The nanobody covered a surface made of a proline-bearing loop and a neighbouring stretch of strand that presents a phenylalanine and two lysines. That surface belongs to a DUF985 domain-containing protein from the zebra mussel, Dreissena polymorpha.

Target sequence: MSQQSSEAEMERLKKQLGLVPHPSGYGAFRKMFKGDREVVFTSPTSHDGPRSTATSIYFLLTQPHCVTWHEHLSDEGFYWHAGGKVKVRMLTDGGTLSSVTLGDVVRHEDCMGQSIVPHDTWYCAELQEGAAYALYSAVVTPGE

Starting nanobody: EVQLVESGGGLVQAGGSLRLSCVASGIIIKNIWMAWYRQPPGNERDWVATIKRSSTIYADSVKGRFTVSRDNAKNTLYLQMNSLEPEDTATYYCWDWRDDIWGQGTLVTVSS

Predicted structure:
Amino acid sequence: MSQQSSEAEMERLKKQLGLVPHPSGYGAFRKMFKGDREVVFTSPTSHDGPRSTATSIYFLLTQPHCVTWHEHLSDEGFYWHAGGKVKVRMLTDGGTLSSVTLGDVVRHEDCMGQSIVPHDTWYCAELQEGAAYALYSAVVTPGE
Amino acid sequence: EVQLVESGGGLVQAGGSLRLSCVASGIIIKNIWMAWYRQPPGNERDWVATIKRSSTIYADSVKGRFTVSRDNAKNTLYLQMNSLEPEDTATYYCWDWRDDIWGQGTLVTVSS
Repeated sequence: MSQQSSEAEMERLKKQLGLVPHPSGYGAFRKMFKGDREVVFTSPTSHDGPRSTATSIYFLLTQPHCVTWHEHLSDEGFYWHAGGKVKVRMLTDGGTLSSVTLGDVVRHEDCMGQSIVPHDTWYCAELQEGAAYALYSAVVTPGE
Repeated sequence: EVQLVESGGGLVQAGGSLRLSCVASGIIIKNIWMAWYRQPPGNERDWVATIKRSSTIYADSVKGRFTVSRDNAKNTLYLQMNSLEPEDTATYYCWDWRDDIWGQGTLVTVSS
């Protein structure tokens, strides 16, 4: 796929889905859902006060960027929609690395359509070589 | 009800400085992601700067010239803009990641 064809497709997706640049400095996103009810944990966590029930976004990841290593206090699910493959790497308790490749499960046997990163787990995400972009959803529960 | 109100915009000559303010109500901004975006006339909204719990990040076009900060006692986000250029002309919006709320914006016009 040519770089020019991919750029036109990315720009169309940004306009169609109403994506804006992500505040991390890479990619583009749009918040699609934020629950209007609040939850609190009945046992201790690191969350600062009440949280929404869930938050969901579209996220468009583009070269040359990757989602750098970071950690969420909540569980986060990733749900692939289009584009190239994305490798999600997680650092679990005890220092073990694991990974899931997000992609088109109809076309590729080495992909999953979704991946869950448990709460308090460091992770990163990276477009695989040859991909110009990937579009996926990210859902955190509880939300922000 | 969460609300964000930007102020401090205006007309300034190239090389000048402005400080924008974003006063938040209905939310405590202390430890949440807050960001500044800008929309140049006739163009799409661009990301400018983000403040997280303990760190800040900036778009390349403003690094070294703009500084984002917050005053927790006043629940206010700031954008200090120095060495302004005509290309910085835009409506500036503050934004709250948690609630996905935008202010109405404040216009900055930089004349040459």

All structures and binding changes here came from computation, not from experiment. Positions are numbered sequentially along each chain, without an antibody numbering scheme.

In the starting design, our first baseline, binder residues W33, Y37, W47, T50 and I57 gathered around the target's P21 to G25 loop. CDR3 reached from that loop across to the target's F29, K31, K34 and E144.

## Variant 1: position 97

When W to F at position 97 was applied, predicted binding fell steeply. W97, in CDR3, had packed against the target's H22, P23, F29 and E144, while its backbone hydrogen-bonded to K31. The variant could not be placed reliably on the target. Phenylalanine is still aromatic, but its single ring may have been too small to span those residues.

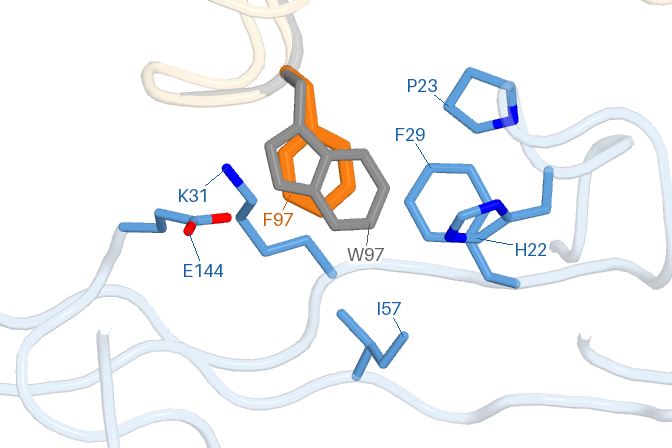
W to F at position 97 beside the target's H22, P23, F29, K31 and E144, with the old side chain gray, the new one orange and target residues blue. These views use one predicted model apiece and draw its polar contacts as dashes; a bond that most other predictions lack is treated as absent in the text.

## Variant 2: position 97

With W to M at position 97, the binder was predicted to fall far short of the baseline. Again there was no trustworthy pose. Methionine is hydrophobic and flexible, but presumably could not replace the broad, flat face that tryptophan offered to the target's H22, P23 and F29.

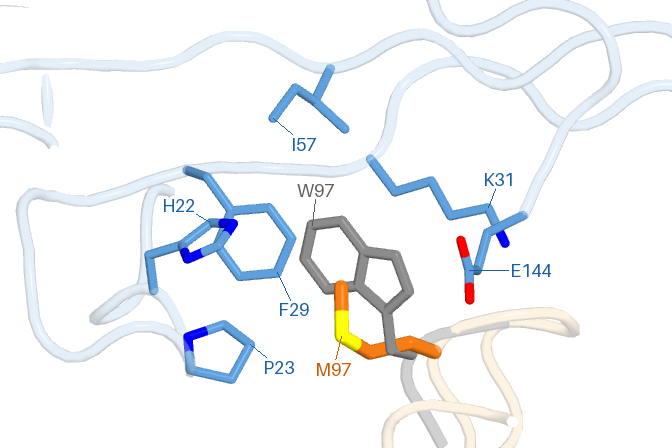
W to M at position 97, with the target's H22, P23, F29, K31 and E144.

## Variant 3: positions 35 and 98

Combining A to D at position 35 with R to S at position 98 brought a large predicted loss. A35, in CDR1, had only grazed the target's P23. R98, in CDR3, had packed on E144 and made a backbone hydrogen bond to K31, while sitting near the like charge of K34. With no dependable pose, this variant alone could not tell us which mutation mattered.

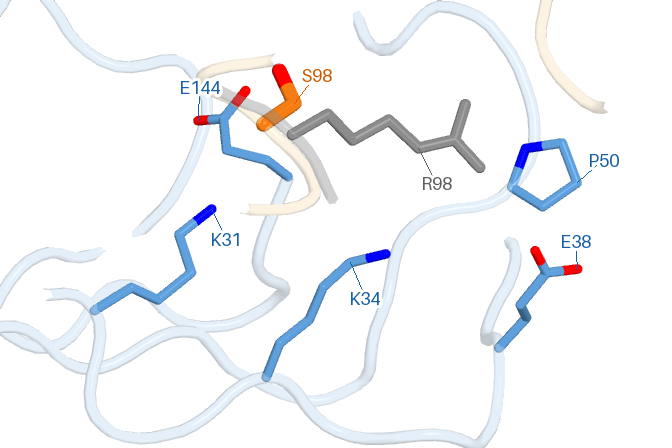
R to S at position 98, laid onto the earlier design's pose, with the target's K31, K34 and E144.

## Variant 4: positions 50 and 99

T to V at position 50, together with D to E at position 99, was judged likely to be very detrimental to binding. T50, in CDR2, had packed on the target's P23 and hydrogen-bonded to its backbone, and D99 had formed a salt bridge with K34. Valine lacks the hydroxyl, and glutamate carries its charge one carbon farther out. Either could have unsettled the complex, whose arrangement became uncertain.

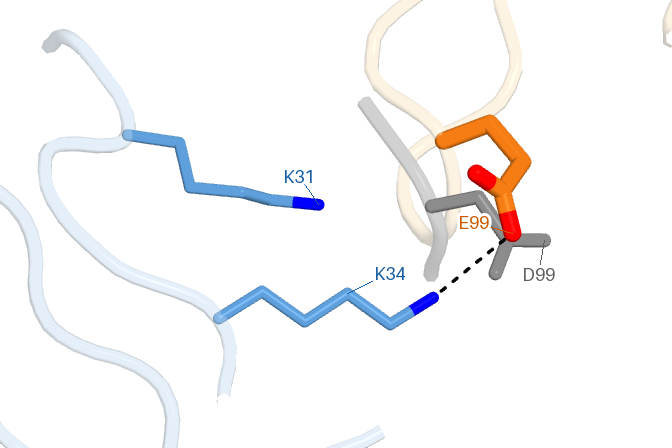
D to E at position 99, with the target's K31 and K34.

## Variant 5: positions 97 and 98

When W to F at position 97 and R to K at position 98 went in together, predicted binding went down. Lysine kept the positive charge that had lain near the target's K34, and phenylalanine again offered less surface to H22, P23 and F29. The drop was milder than for F97 alone, but neither variant had a reliable pose to explain the difference.

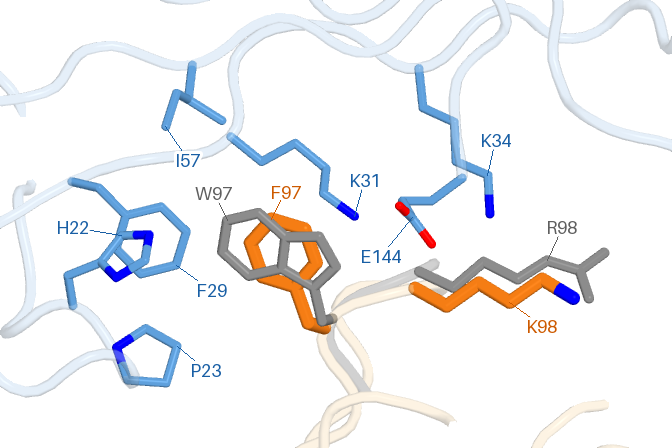
W to F at position 97 and R to K at position 98, with the target's H22, P23, F29, K31, K34 and E144.

## Variant 6: positions 57 and 97

Carrying I to V at position 57 and W to V at position 97, the binder was expected to underperform the baseline badly. The binder's I57, in CDR2, had rested on the target's S24. Both side chains shrank, and no convincing complex emerged. The earlier results made the missing tryptophan the likelier cause, though V57 was not tested separately.

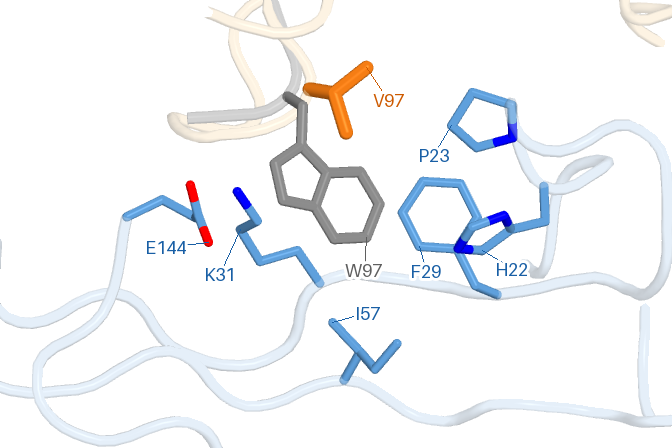
W to V at position 97, laid onto the earlier design's pose, with the target's H22, P23, F29, K31 and E144.

## Variant 7: positions 57 and 97

For I to M at position 57 with W to E at position 97, the computed consequence was a loss. Methionine replaced the branched side chain that had touched the target's S24. Glutamate put an acid where the indole had met P23, F29 and the acidic E144, seemingly a poor match. The pose was unresolved, leaving unexplained why this loss was smaller than the previous one.

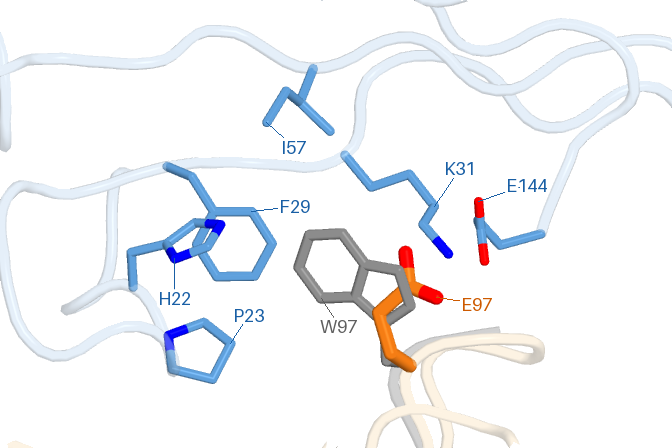
W to E at position 97, with the target's H22, P23, F29, K31 and E144.

## Variant 8: position 100

D to E at position 100 was predicted to be strongly detrimental. D100, in CDR3, had packed against the target's K31, and the variant had no reliable placement. Since the charge was unchanged, I would infer that the shorter side chain mattered, either for the fit against K31 or for the shape of CDR3.

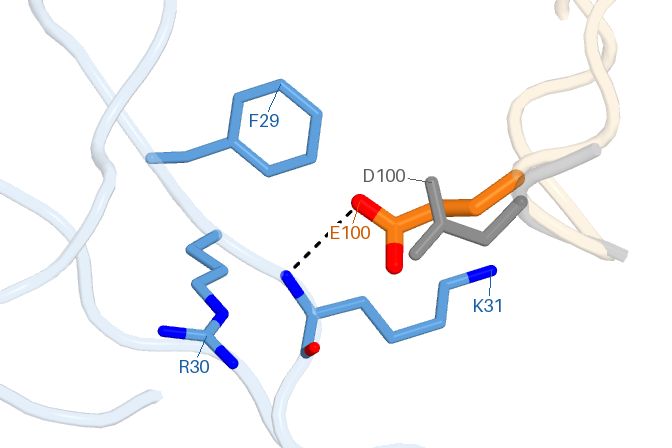
D to E at position 100, with the target's F29, R30 and K31.

## Variant 9: position 98

With R to S at position 98 applied alone, predicted binding stayed about level. Serine gave up the packing on the target's E144 but removed the like-charge pairing with K34. It kept the backbone hydrogen bond to K31 and added backbone and side-chain hydrogen bonds to K34. These changes apparently cancelled, and the baseline kept R98. The result also pointed to D35 as the trouble in variant 3, perhaps because it placed a charge beside the target's nonpolar P23.

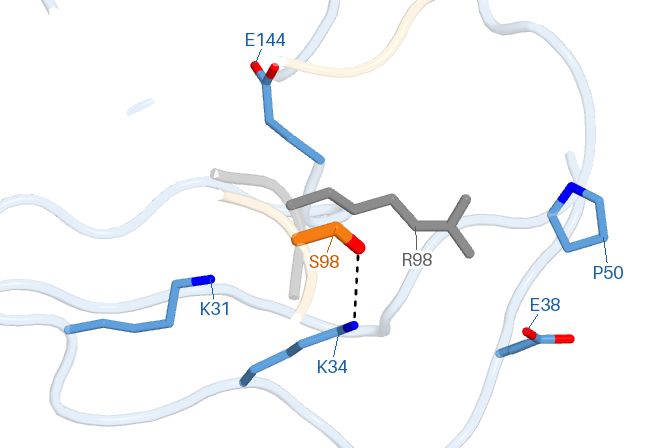
R to S at position 98, with the target's K31, K34 and E144.

## Variant 10: positions 35 and 99

With A to P at position 35 and D to T at position 99, the binder was modelled as far weaker than the baseline. Proline could have distorted the backbone where A35 had brushed the target's P23, and threonine could not supply the salt bridge to K34. No credible pose was found, and the two effects could not be separated.

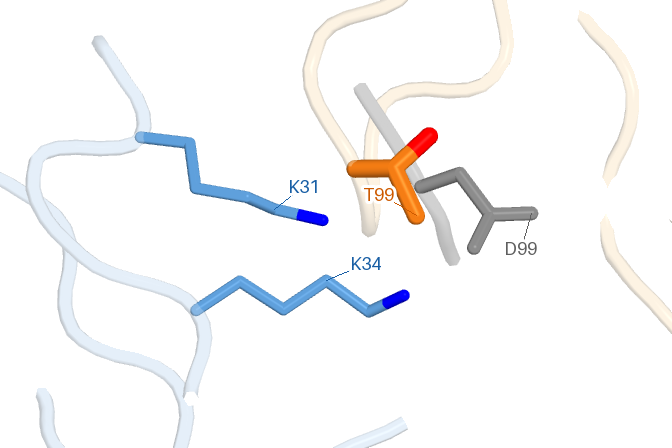
D to T at position 99, laid onto the earlier design's pose, with the target's K31 and K34.

## Variant 11: positions 97 and 99

The pairing of W to L at position 97 and D to E at position 99 produced a large computed loss. Leucine offered much less surface to the target's H22, P23 and F29, while glutamate lengthened the partner of K34. The complex was again poorly defined. Losing W97 could account for this by itself, so it said little about E99.

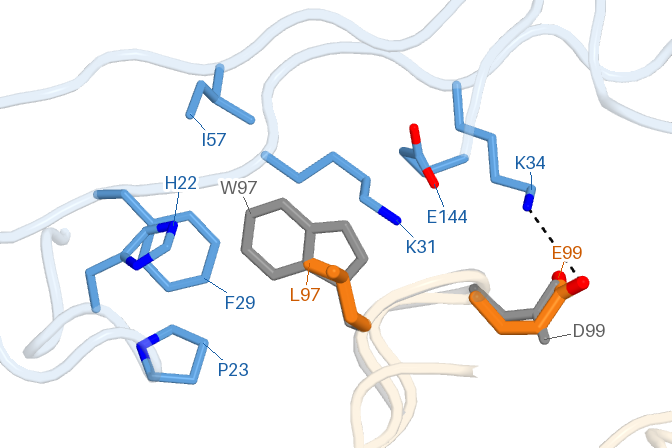
W to L at position 97 and D to E at position 99, with the target's H22, P23, F29, K31, K34 and E144.

## Variant 12: positions 33 and 52

W to L at position 33 plus K to D at position 52 was judged likely to benefit binding. In CDR1, W33 had packed on the target's P23 and S24, whereas L33 touched only P23. Position 52, in CDR2, made no consistent target contact with either side chain. Elsewhere, the binder's E44 no longer lay near the target's E11, relieving a like-charge approach. The smaller leucine may have let the binder settle differently, but the charge reversal could also have contributed. Both mutations passed into the new baseline.

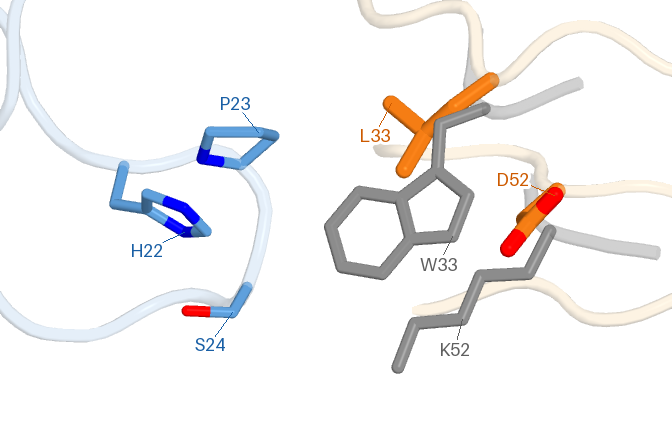
W to L at position 33 and K to D at position 52, with the target's H22, P23 and S24.

## Variant 13: position 95

When W to Y at position 95 was applied, predicted binding went up. W95, in CDR3, had touched the target's P23 and F29, while Y95 kept only F29. Nearby, W97 regained packing on H22 and added packing on K31, although R98 lost its backbone hydrogen bond to K31. The smaller ring plausibly gave W97 room to seat more fully. Y95 was carried forward with L33 and D52.

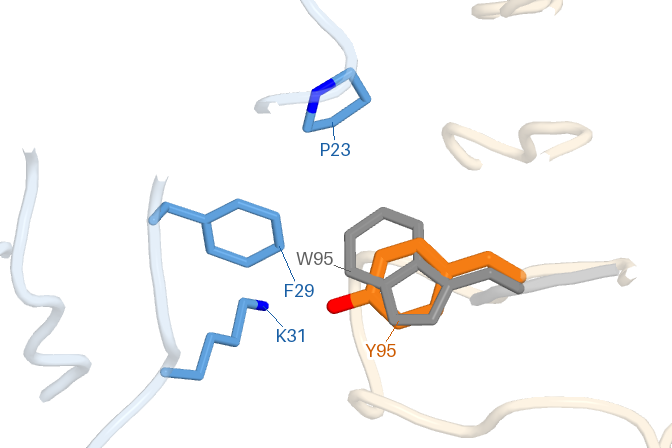
W to Y at position 95, with the target's P23, F29 and K31.

## Variant 14: positions 53 and 95

With R to G at position 53 and Y to W at position 95, the binder was expected to underperform the baseline. R53, in CDR2, had made glancing contact with the target's D48, which glycine did not maintain. W95 recovered its packing on P23, and R98 its backbone bond to K31, so regaining contacts was not enough. This agreed with a preference for tyrosine at 95, though G53 may have added to the loss. The baseline stood.

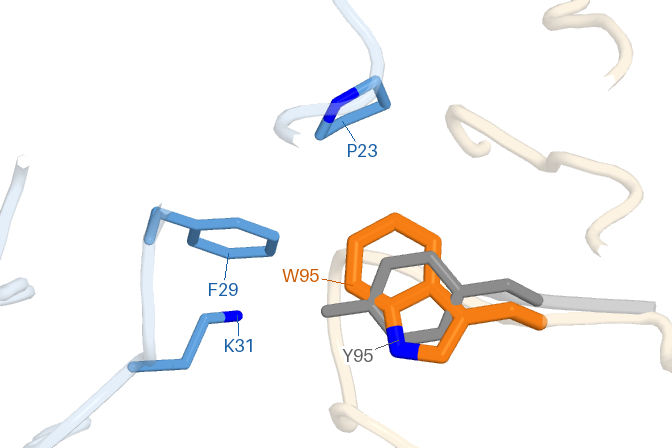
Y to W at position 95, with the target's P23, F29 and K31.

## Variant 15: position 97

For W to Q at position 97, the predicted effect on the complex was a loss. Here the pose held. Glutamine kept the packing on the target's P23 and the backbone bond to K31, but lost the packing on H22, F29, K31 and E144. R98 recovered its own backbone bond to K31, which apparently could not make up for the missing indole. W97 stayed.

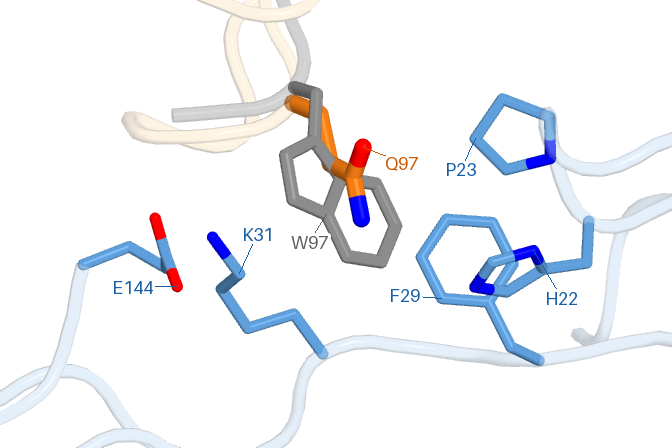
W to Q at position 97, with the target's H22, P23, F29, K31 and E144.

## The resulting design

The best design was variant 13, carrying L33, D52 and Y95. It had a confidently modelled interface and was predicted to bind far better than the start.

Final nanobody: EVQLVESGGGLVQAGGSLRLSCVASGIIIKNILMAWYRQPPGNERDWVATIDRSSTIYADSVKGRFTVSRDNAKNTLYLQMNSLEPEDTATYYCYDWRDDIWGQGTLVTVSS

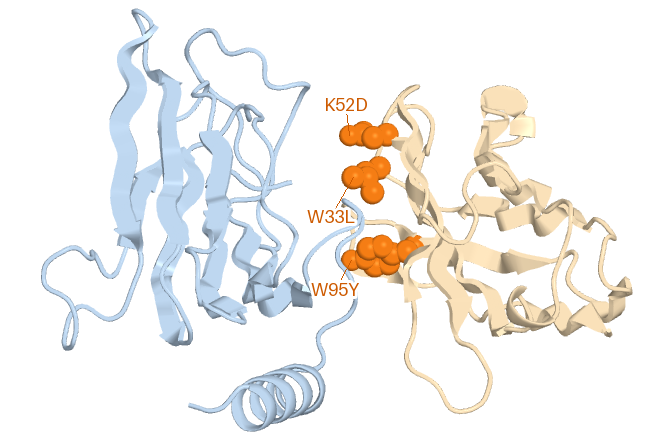
The whole final complex, with the target pale blue, the binder pale orange and the side chains that differ from the start as orange spheres.

Above all, the predictions favored tryptophan at binder position 97, spanning the target's H22, P23, F29, K31 and E144. Every variant that replaced it fared worse. Around it they favored less bulk, with tyrosine at 95 against F29 and leucine at 33 against P23, the latter tested only alongside D52.

The target's loop was also held by binder residues Y37 on P21, W47 on P23 and G25, and T50 on P23, each hydrogen-bonding to its backbone, with I57 on S24 and W102 on V20. None of these was mutated alone.

Facing the target's lysines, the predictions favored short acids: D100 against K31 and, less certainly, D99 paired with K34. Position 98 accepted arginine or serine. The changes to avoid were replacing W97, lengthening D100 and, on evidence from paired mutations, putting an acid or proline in place of the small A35.